Mutating a nanobody against an archaeal HxlR-type protein

The starting nanobody lay across a mostly helical face of its target, an archaeal HTH hxlR-type domain-containing protein. All structures were computed, and each change in binding was a prediction that no measurement confirmed. Numbering runs sequentially along each chain, without an antibody scheme.

Target: MTKEQSEECHLLHSAWNDLTKVWTLPVIHALSLKQPARFNELKRRIQNISATSLAERLNELDQRKVVERKVYPETPPRVEYALTKKGMELSEILGGLADWVMKWDKPSNNTPRANDEKVRAAVRSK

Starting nanobody: QVQLVESGGGLVQAGGSLRLSCAASGRTFSIPIMGWFRQAPGKEREFVAAISWLGRRIYYADSVKGRFTISRDNAKNTVYLQMNSLKPEDTAVYYCAAGGDVFYLRSEASYDYWGQGTQVTVSS

Predicted starting complex, target first:
């Protein structure tokens, strides 16, 4: 294994380990739904996530430059989160995962999912 | 807040072409998905085409596939719909939409922002 191949292997393993942590992909998806977003808006979009877990995931994603934290000078300061360009590319890859799921796992009768539109709208507005 | 303004609609003979444009303005973060929907008189609004931020995921309604082409210019925050080989059944108000649900590009619920619409009329 060349030095370059060893470094690439480590980089991929590090990214894999971070991206497969519980809540990481849901946080990226929740940000893509409507950004910028405040902490409590994100928490409401992700069923059953604790405040501690959300804070940890956001900090980790910020360190990897997938998410950016913006502080606006108000009283009190307003803090918002958004996907970086790196995060936007990753969210598009997540969309490809959804395509893969639908290709292989969608029931053969293809029943319309009209109720999903109402549920997603209700969850996103909360 | 994002404001969407469509342009390029009008009257065209069957077999003709039109290019719709939709400029997004206002603040501020990149828009994960953009799309076009249309509503003919007396019908429900229907999906026409959608495109992801990188343009790697593109969807068309079956009725327009092969005739319409969606594209976007992220530097201008603009989405386009090139409509070729137009038919009278393409007559509708065309709406530009922008949103973030990268899982469901064809669903109206995935789009938070909507334009006022532009009329496209295709005569025989």

CDR1 rested against the target's Q35, P36, A82 and M88. CDR2 followed the helix bearing the target's E92, G95 and D99, forming hydrogen bonds and a salt bridge. CDR3 covered the target's H29 and L94 and reached its R120 and R124. Each candidate was made from the working design, the best so far, and compared with it.

The first candidate combined P32L, L54N, Y104Q and S107K. P32 had packed on the target's M88, L54 on its E89 and E92, and Y104 on its R120, while S107 hydrogen-bonded to its E117 and R120. Predicted affinity fell sharply. No reliable binding pose emerged, so the loss could not be traced to any one mutation.

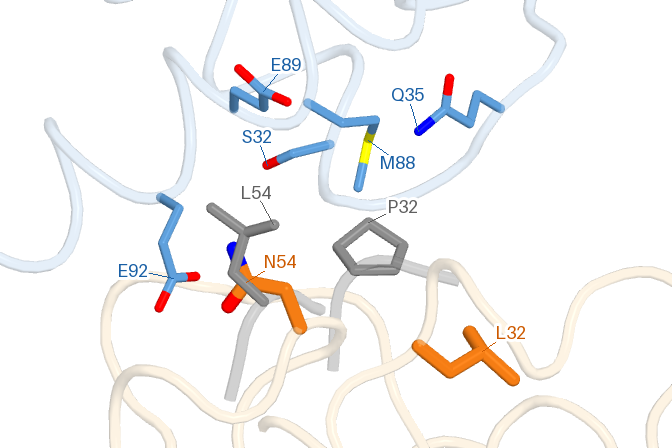
L54N and P32L near the target's S32, M88 and E92, with old side chains gray, new ones orange and target residues blue. Here and below, any dashes link polar atoms that lie close in one sampled model; the text follows the consensus of the predictions, so the two can differ.

Next came F29M, S52Y, F103W and E108Y. F29 had lain against the target's Q35, P36, K70 and A82, S52 had hydrogen-bonded to its E92, and F103 had touched its H29, L94, G95 and A98; E108 had no steady partner. The set was computed to be unfavorable. The pose shifted, M29 only grazed the target, and Y52 lost the hydrogen bond. W103 bonded to the target's H29 but left L94 and G95. Lost packing may have outweighed the additions, including Y108 against the target's D116.

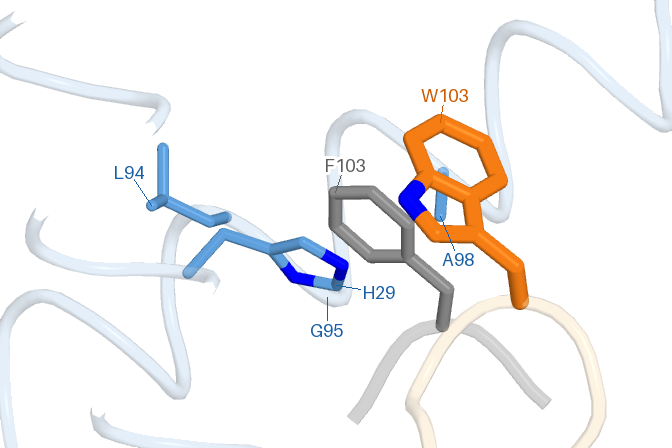
F103W with the target's H29, L94, G95 and A98.

F103L was then tried alone, replacing the ring that lay on the target's H29, L94, G95 and A98. Predicted affinity decreased. Leucine kept the target's H29 and A98 but missed L94 and G95, and neighboring V102 also left G95. That hydrophobic patch probably needed covering.

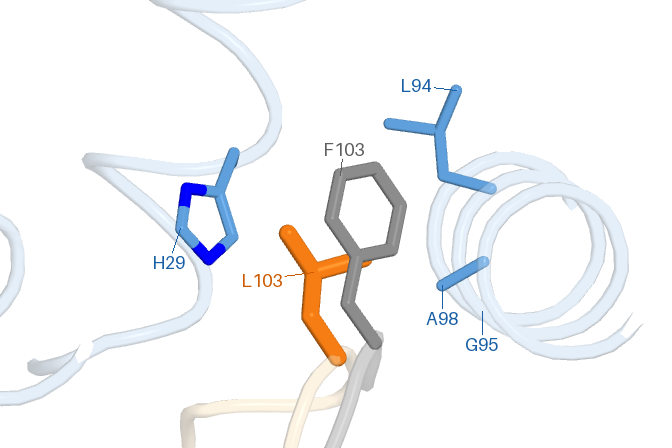
F103L with the target's H29, L94, G95 and A98.

F103L appeared again with S30R, Y59H and V102F. S30 had touched the target's M88, Y59 had hydrogen-bonded to its D99, and V102 had packed on its G95. Predicted affinity rose, and this became the working design. R30 formed a salt bridge with the target's E68 and a hydrogen bond to its L83 backbone, while H59 kept the bond to D99. F102 spread over the target's H29, S32, S91, L94 and G95. Glycine leaves room for a ring to lie close against a helix, and F102 plausibly took over the job of F103, though its share of the gain was not isolated.

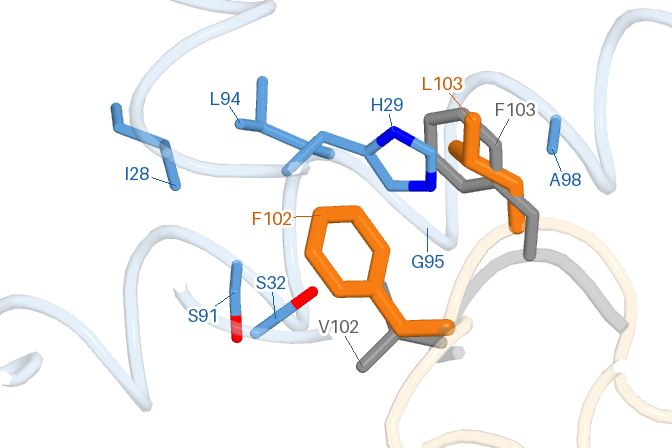
V102F and F103L with the target's H29, S32, S91, L94 and G95.

F29Y, G55S and G100K followed. F29 had packed on the target's Q35 and A82, G55 had skimmed its E92, and the G100 backbone had bonded to its S32. The computed effect was strongly unfavorable. In a shifted pose, Y29 had no steady contact, K100 traded the backbone bond for packing on the target's L33, and R30 lost its salt bridge. The added bulk may have unseated the loops.

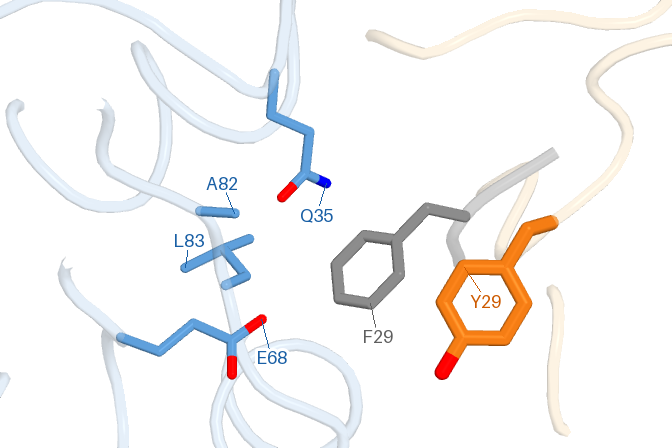
F29Y with the target's Q35, E68, A82 and L83.

The single mutation D112N altered a CDR3 residue that by then only brushed the target's L33. Predicted affinity increased, and N112 was carried forward. Asparagine touched that leucine just as lightly, and the binder's R27 came near the like-charged target R78, so the contacts did not explain the gain.

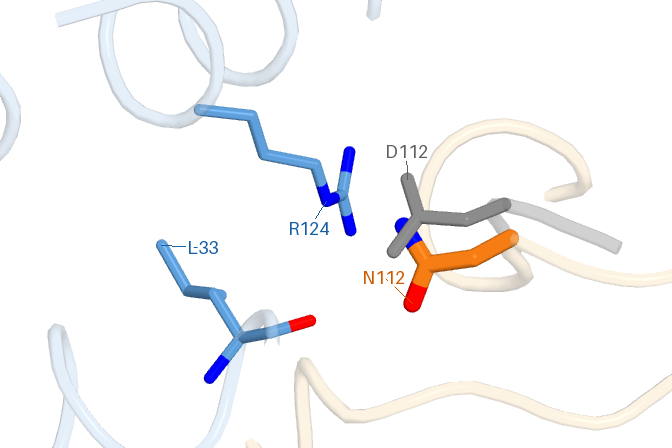
D112N with the target's L33 and R124.

The next candidate carried P32D, S52N and Y113H. P32 had packed on the target's M88, S52 had hydrogen-bonded to its E92, and Y113 had grazed its K34. This combination was computed to be favorable and became the working design. D32 and N52 kept the same partners, and H113 had none. The pose shifted, exchanging CDR2 backbone bonds to the target's E92 for a salt bridge from R56, while Y104 settled on the target's V119. The new charge pair may have helped, but no single mutation could be credited.

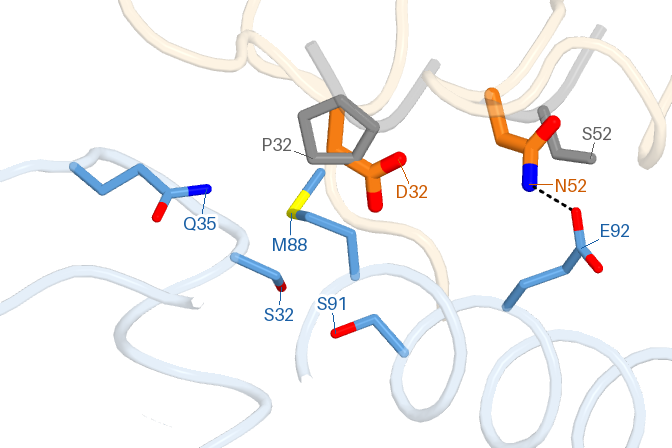
P32D and S52N with the target's S32, M88, S91 and E92.

D32I, F102I and N112W were tested together. D32 had touched the target's M88, F102 had covered the patch around its L94, and N112 now bonded to its L33 backbone. Predicted affinity dropped steeply. Although I32 and W112 added packing, I102 retained only the target's S32 and S91, and R56 lost its salt bridge. A branched side chain seemed a poor substitute for the flat ring.

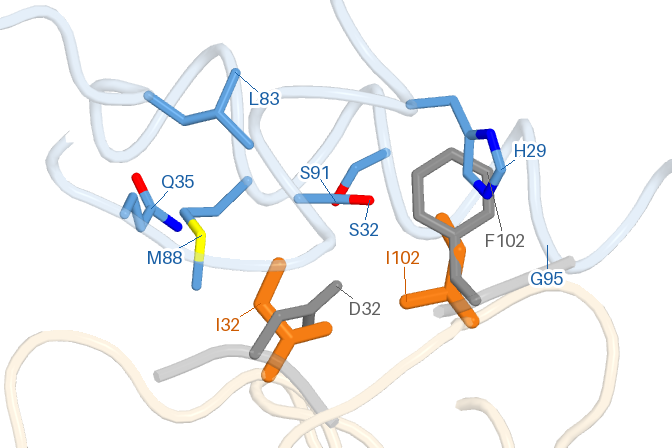
F102I and D32I with the target's H29, S32, M88, S91 and G95.

Another candidate joined R56A, R57L, F102Y and L103N. The arginines had paired with the target's E92 and D99, and F102 and L103 had both packed on its H29. A large decrease in affinity was predicted. The complex could not be modelled with confidence; removing both positive charges opposite an acidic helix was one plausible cause.

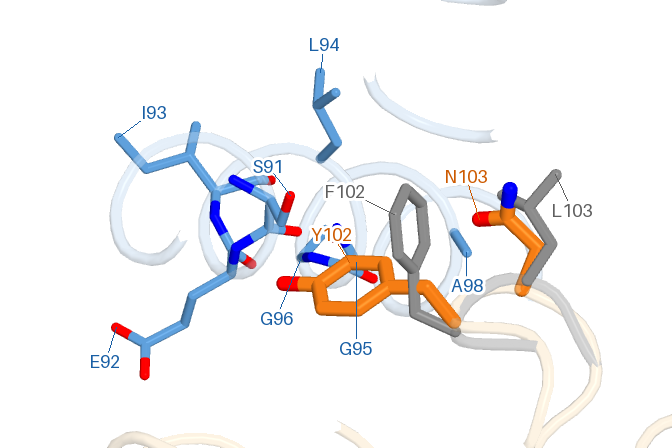
F102Y and L103N, laid onto the earlier design's pose, with the target's S91, L94, G95 and A98.

With D32L, N52S and L103W, the residues replaced had contacted the target's M88, E92 and H29, respectively. Predicted affinity fell a long way. S52 kept the hydrogen bond and W103 reached the target's L97 and A98, but the pose moved, L32 lost steady contact, and R27 lost a salt bridge it had acquired with the target's E80. Accommodating tryptophan beside F102 may have displaced CDR1.

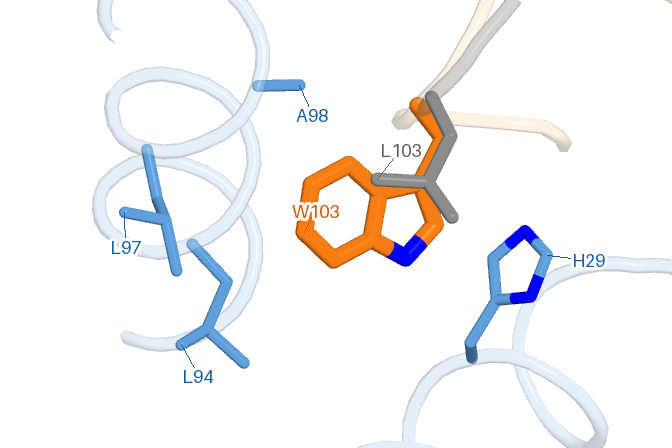
L103W with the target's H29, L94, L97 and A98.

Then came L54S, H59Y, A109G and N112D. L54 had packed on the target's E89 and E92, H59 had bonded to its D99, A109 had lightly touched the helix around its R120, and N112 had bonded to its L33 backbone. Together they were computed to be highly unfavorable. Y59 kept its bond and S54 gained one to the target's E92, but the leucine packing and the bonds from positions 52 and 112 disappeared. Aspartate cannot donate a hydrogen bond as asparagine does, which may have contributed.

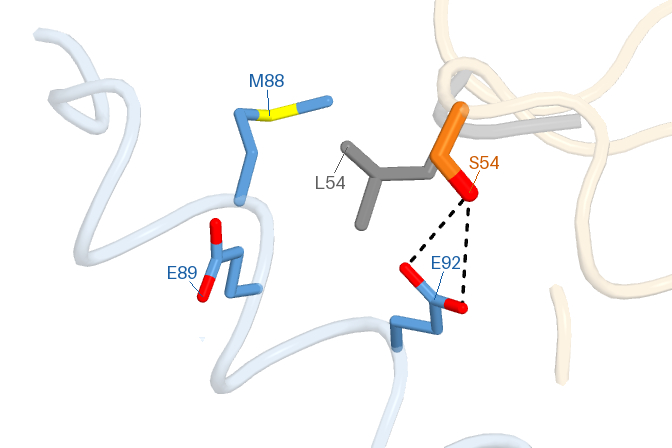
L54S with the target's M88, E89 and E92.

R56Y, on its own, replaced the arginine that packed against the target's E92 and formed a salt bridge with it. Predicted affinity decreased greatly. No dependable pose was found. Tyrosine cannot supply a positive charge, so the result suggested that this pairing helped anchor CDR2.

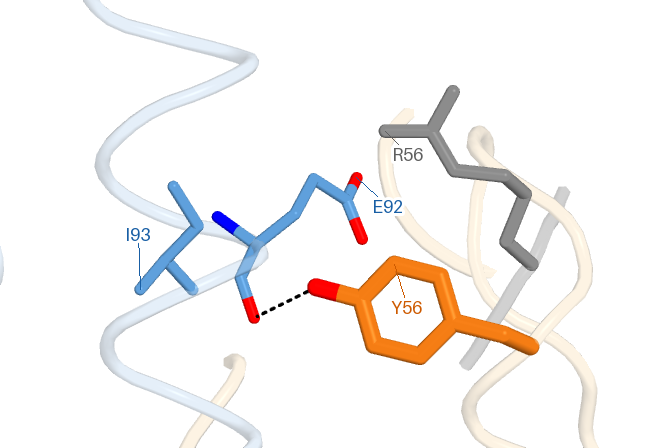
R56Y with the target's E92 and I93.

N52S, F102V and Y104S each shortened a side chain. N52 had bonded to the target's E92, F102 had covered its L94 and G95, and Y104 had rested on its V119. The outcome was a steep fall in predicted affinity. S52 and V102 made only glancing contact and S104 had no steady partner, so the smaller residues probably left the interface underfilled.

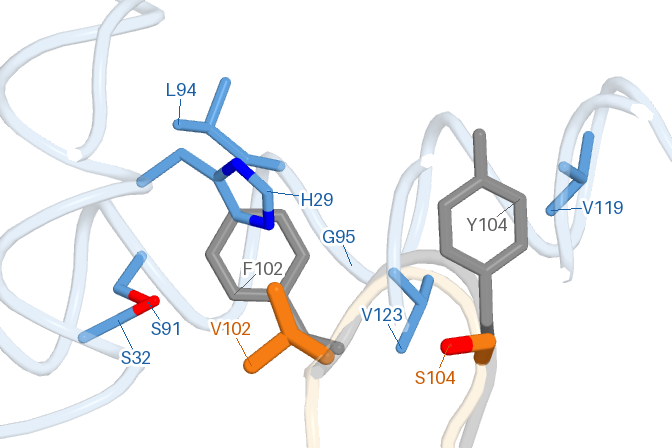
F102V and Y104S with the target's H29, L94, G95 and V119.

F29V, R30F and F102K came next. F29 had packed on the target's P36 and A82, R30 had engaged its E68 and L83, and F102 had lain over its L94. These mutations were computed to be very unfavorable. The pose was too uncertain to interpret, though burying lysine on a largely nonpolar patch would be expected to be costly.

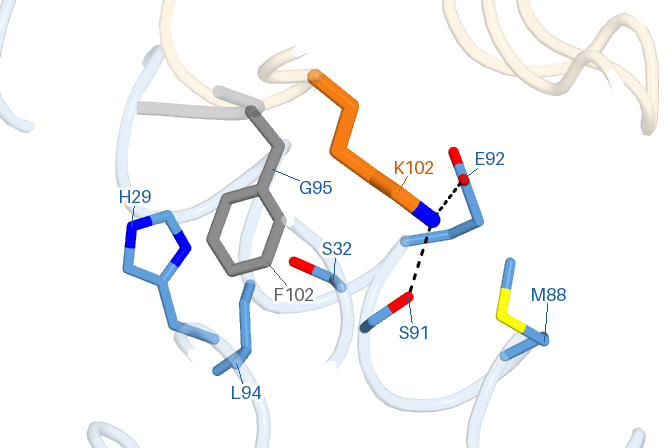
F102K with the target's H29, S32, S91, L94 and G95.

A further candidate held R30T, W53Y and F102Q. R30 had paired with the target's E68, W53 had packed on its K85 and M88, and F102 had spanned its H29 and L94. Predicted affinity fell markedly. T30 lost the salt bridge, Y53 kept only the target's M88, and Q102 hydrogen-bonded to the target's S91. The new polar bonds apparently did not make up for these losses.

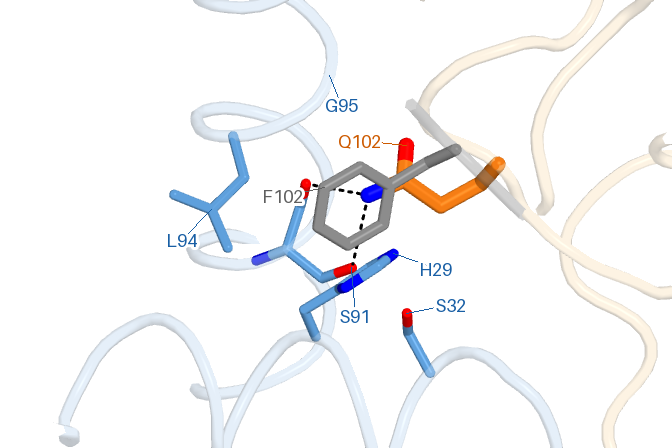
F102Q with the target's H29, S32, S91, L94 and G95.

R27G, Y104F and N112L each removed a polar group. R27 had packed on the target's P36 and paired with its E80, Y104 had touched its V119, and N112 had bonded to its L33 backbone. Predicted affinity decreased. The pose shifted, leaving G27 and F104 without steady partners and L112 against the target's V123. The binder probably lost support at both edges of the interface.

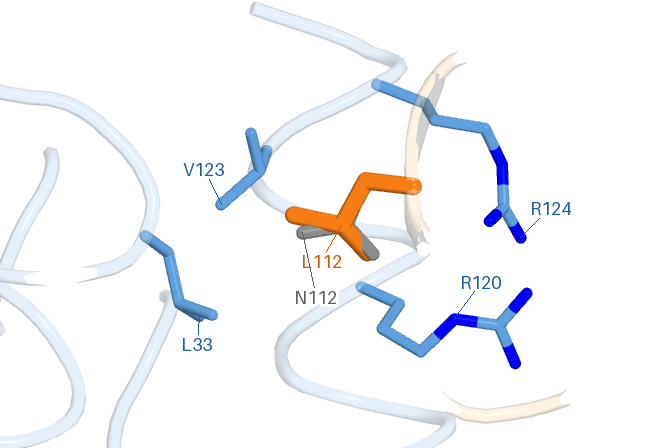
N112L, with the old binder laid onto the new pose, near the target's L33, R120, V123 and R124.

R30M was tested alone. The arginine had formed a salt bridge with the target's E68, bonded to its Q35 and to its L83 backbone, and packed on its T84 and M88. The substitution was computed to be unfavorable. Methionine preserved the packing and the main-chain bond to the target's Q35 but lost the links to E68 and L83. This pointed to the charged tip of arginine as valuable beyond its long stem.

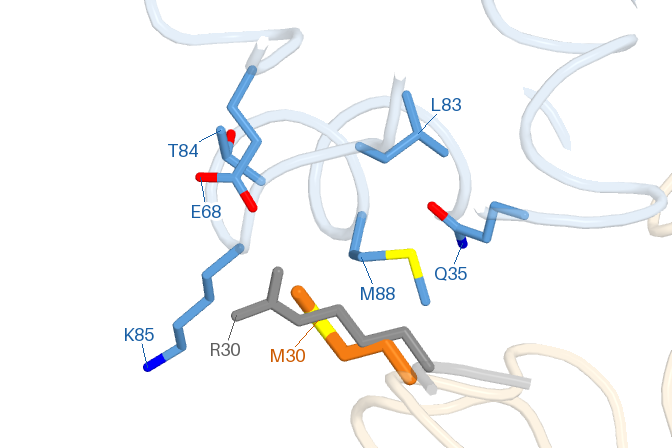
R30M with the target's Q35, E68, L83, T84 and M88.

R30F was also combined with H59Y and A109G. R30 had engaged the target's E68 and L83, H59 had bonded to its D99, and A109 had skimmed its V119, R120 and V123. Predicted affinity fell substantially. Y59 kept its bond, but F30 merely packed on the target's Q35 and M88, and R57 lost its bond to the target's G95 backbone. Losing the arginine's polar contacts was again a likely contributor.

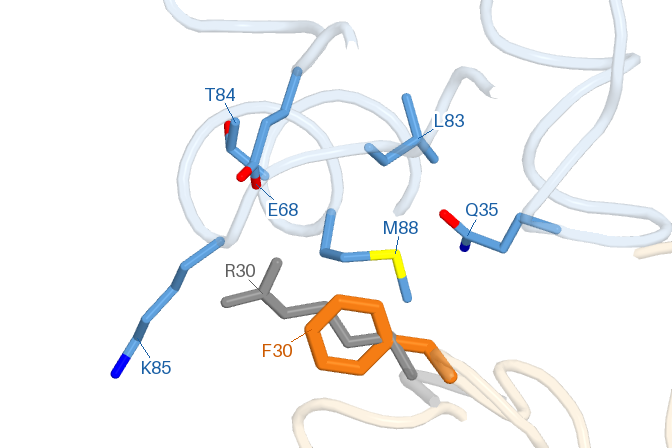
R30F with the target's Q35, E68, L83 and M88.

The best design overall therefore carried S30R, P32D, S52N, Y59H, V102F, F103L, D112N and Y113H. Its interface was confidently modelled, and its predicted affinity was far higher than at the start.

Final nanobody: QVQLVESGGGLVQAGGSLRLSCAASGRTFRIDIMGWFRQAPGKEREFVAAINWLGRRIHYADSVKGRFTISRDNAKNTVYLQMNSLKPEDTAVYYCAAGGDFLYLRSEASYNHWGQGTQVTVSS

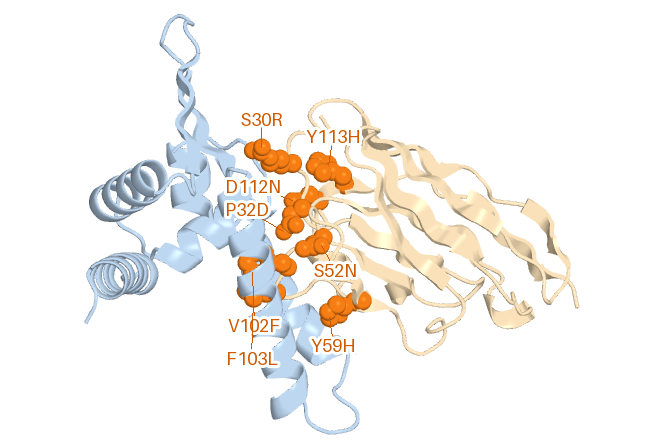
The final complex, with the target pale blue, the binder pale orange and side chains that differ from the start as orange spheres.

For this target, the predictions favored arginines facing its acidic residues: binder R30 against E68 and R56 against E92, both supported by single mutations, with R57 against D99 and R27 against E80 less directly tested. They favored a phenylalanine over the target's L94 and G95, best supplied from binder position 102 with leucine beside it. Around that core, they retained hydrophobic packing from F29, W53, L54 and Y104, and hydrogen-bonding side chains at 52, 59 and 112. They argued against uncharged replacements at 30 or 56 and, on the evidence of combined mutations, against smaller or polar residues at 102, tryptophan at 103, and extra bulk that came at the expense of a salt bridge.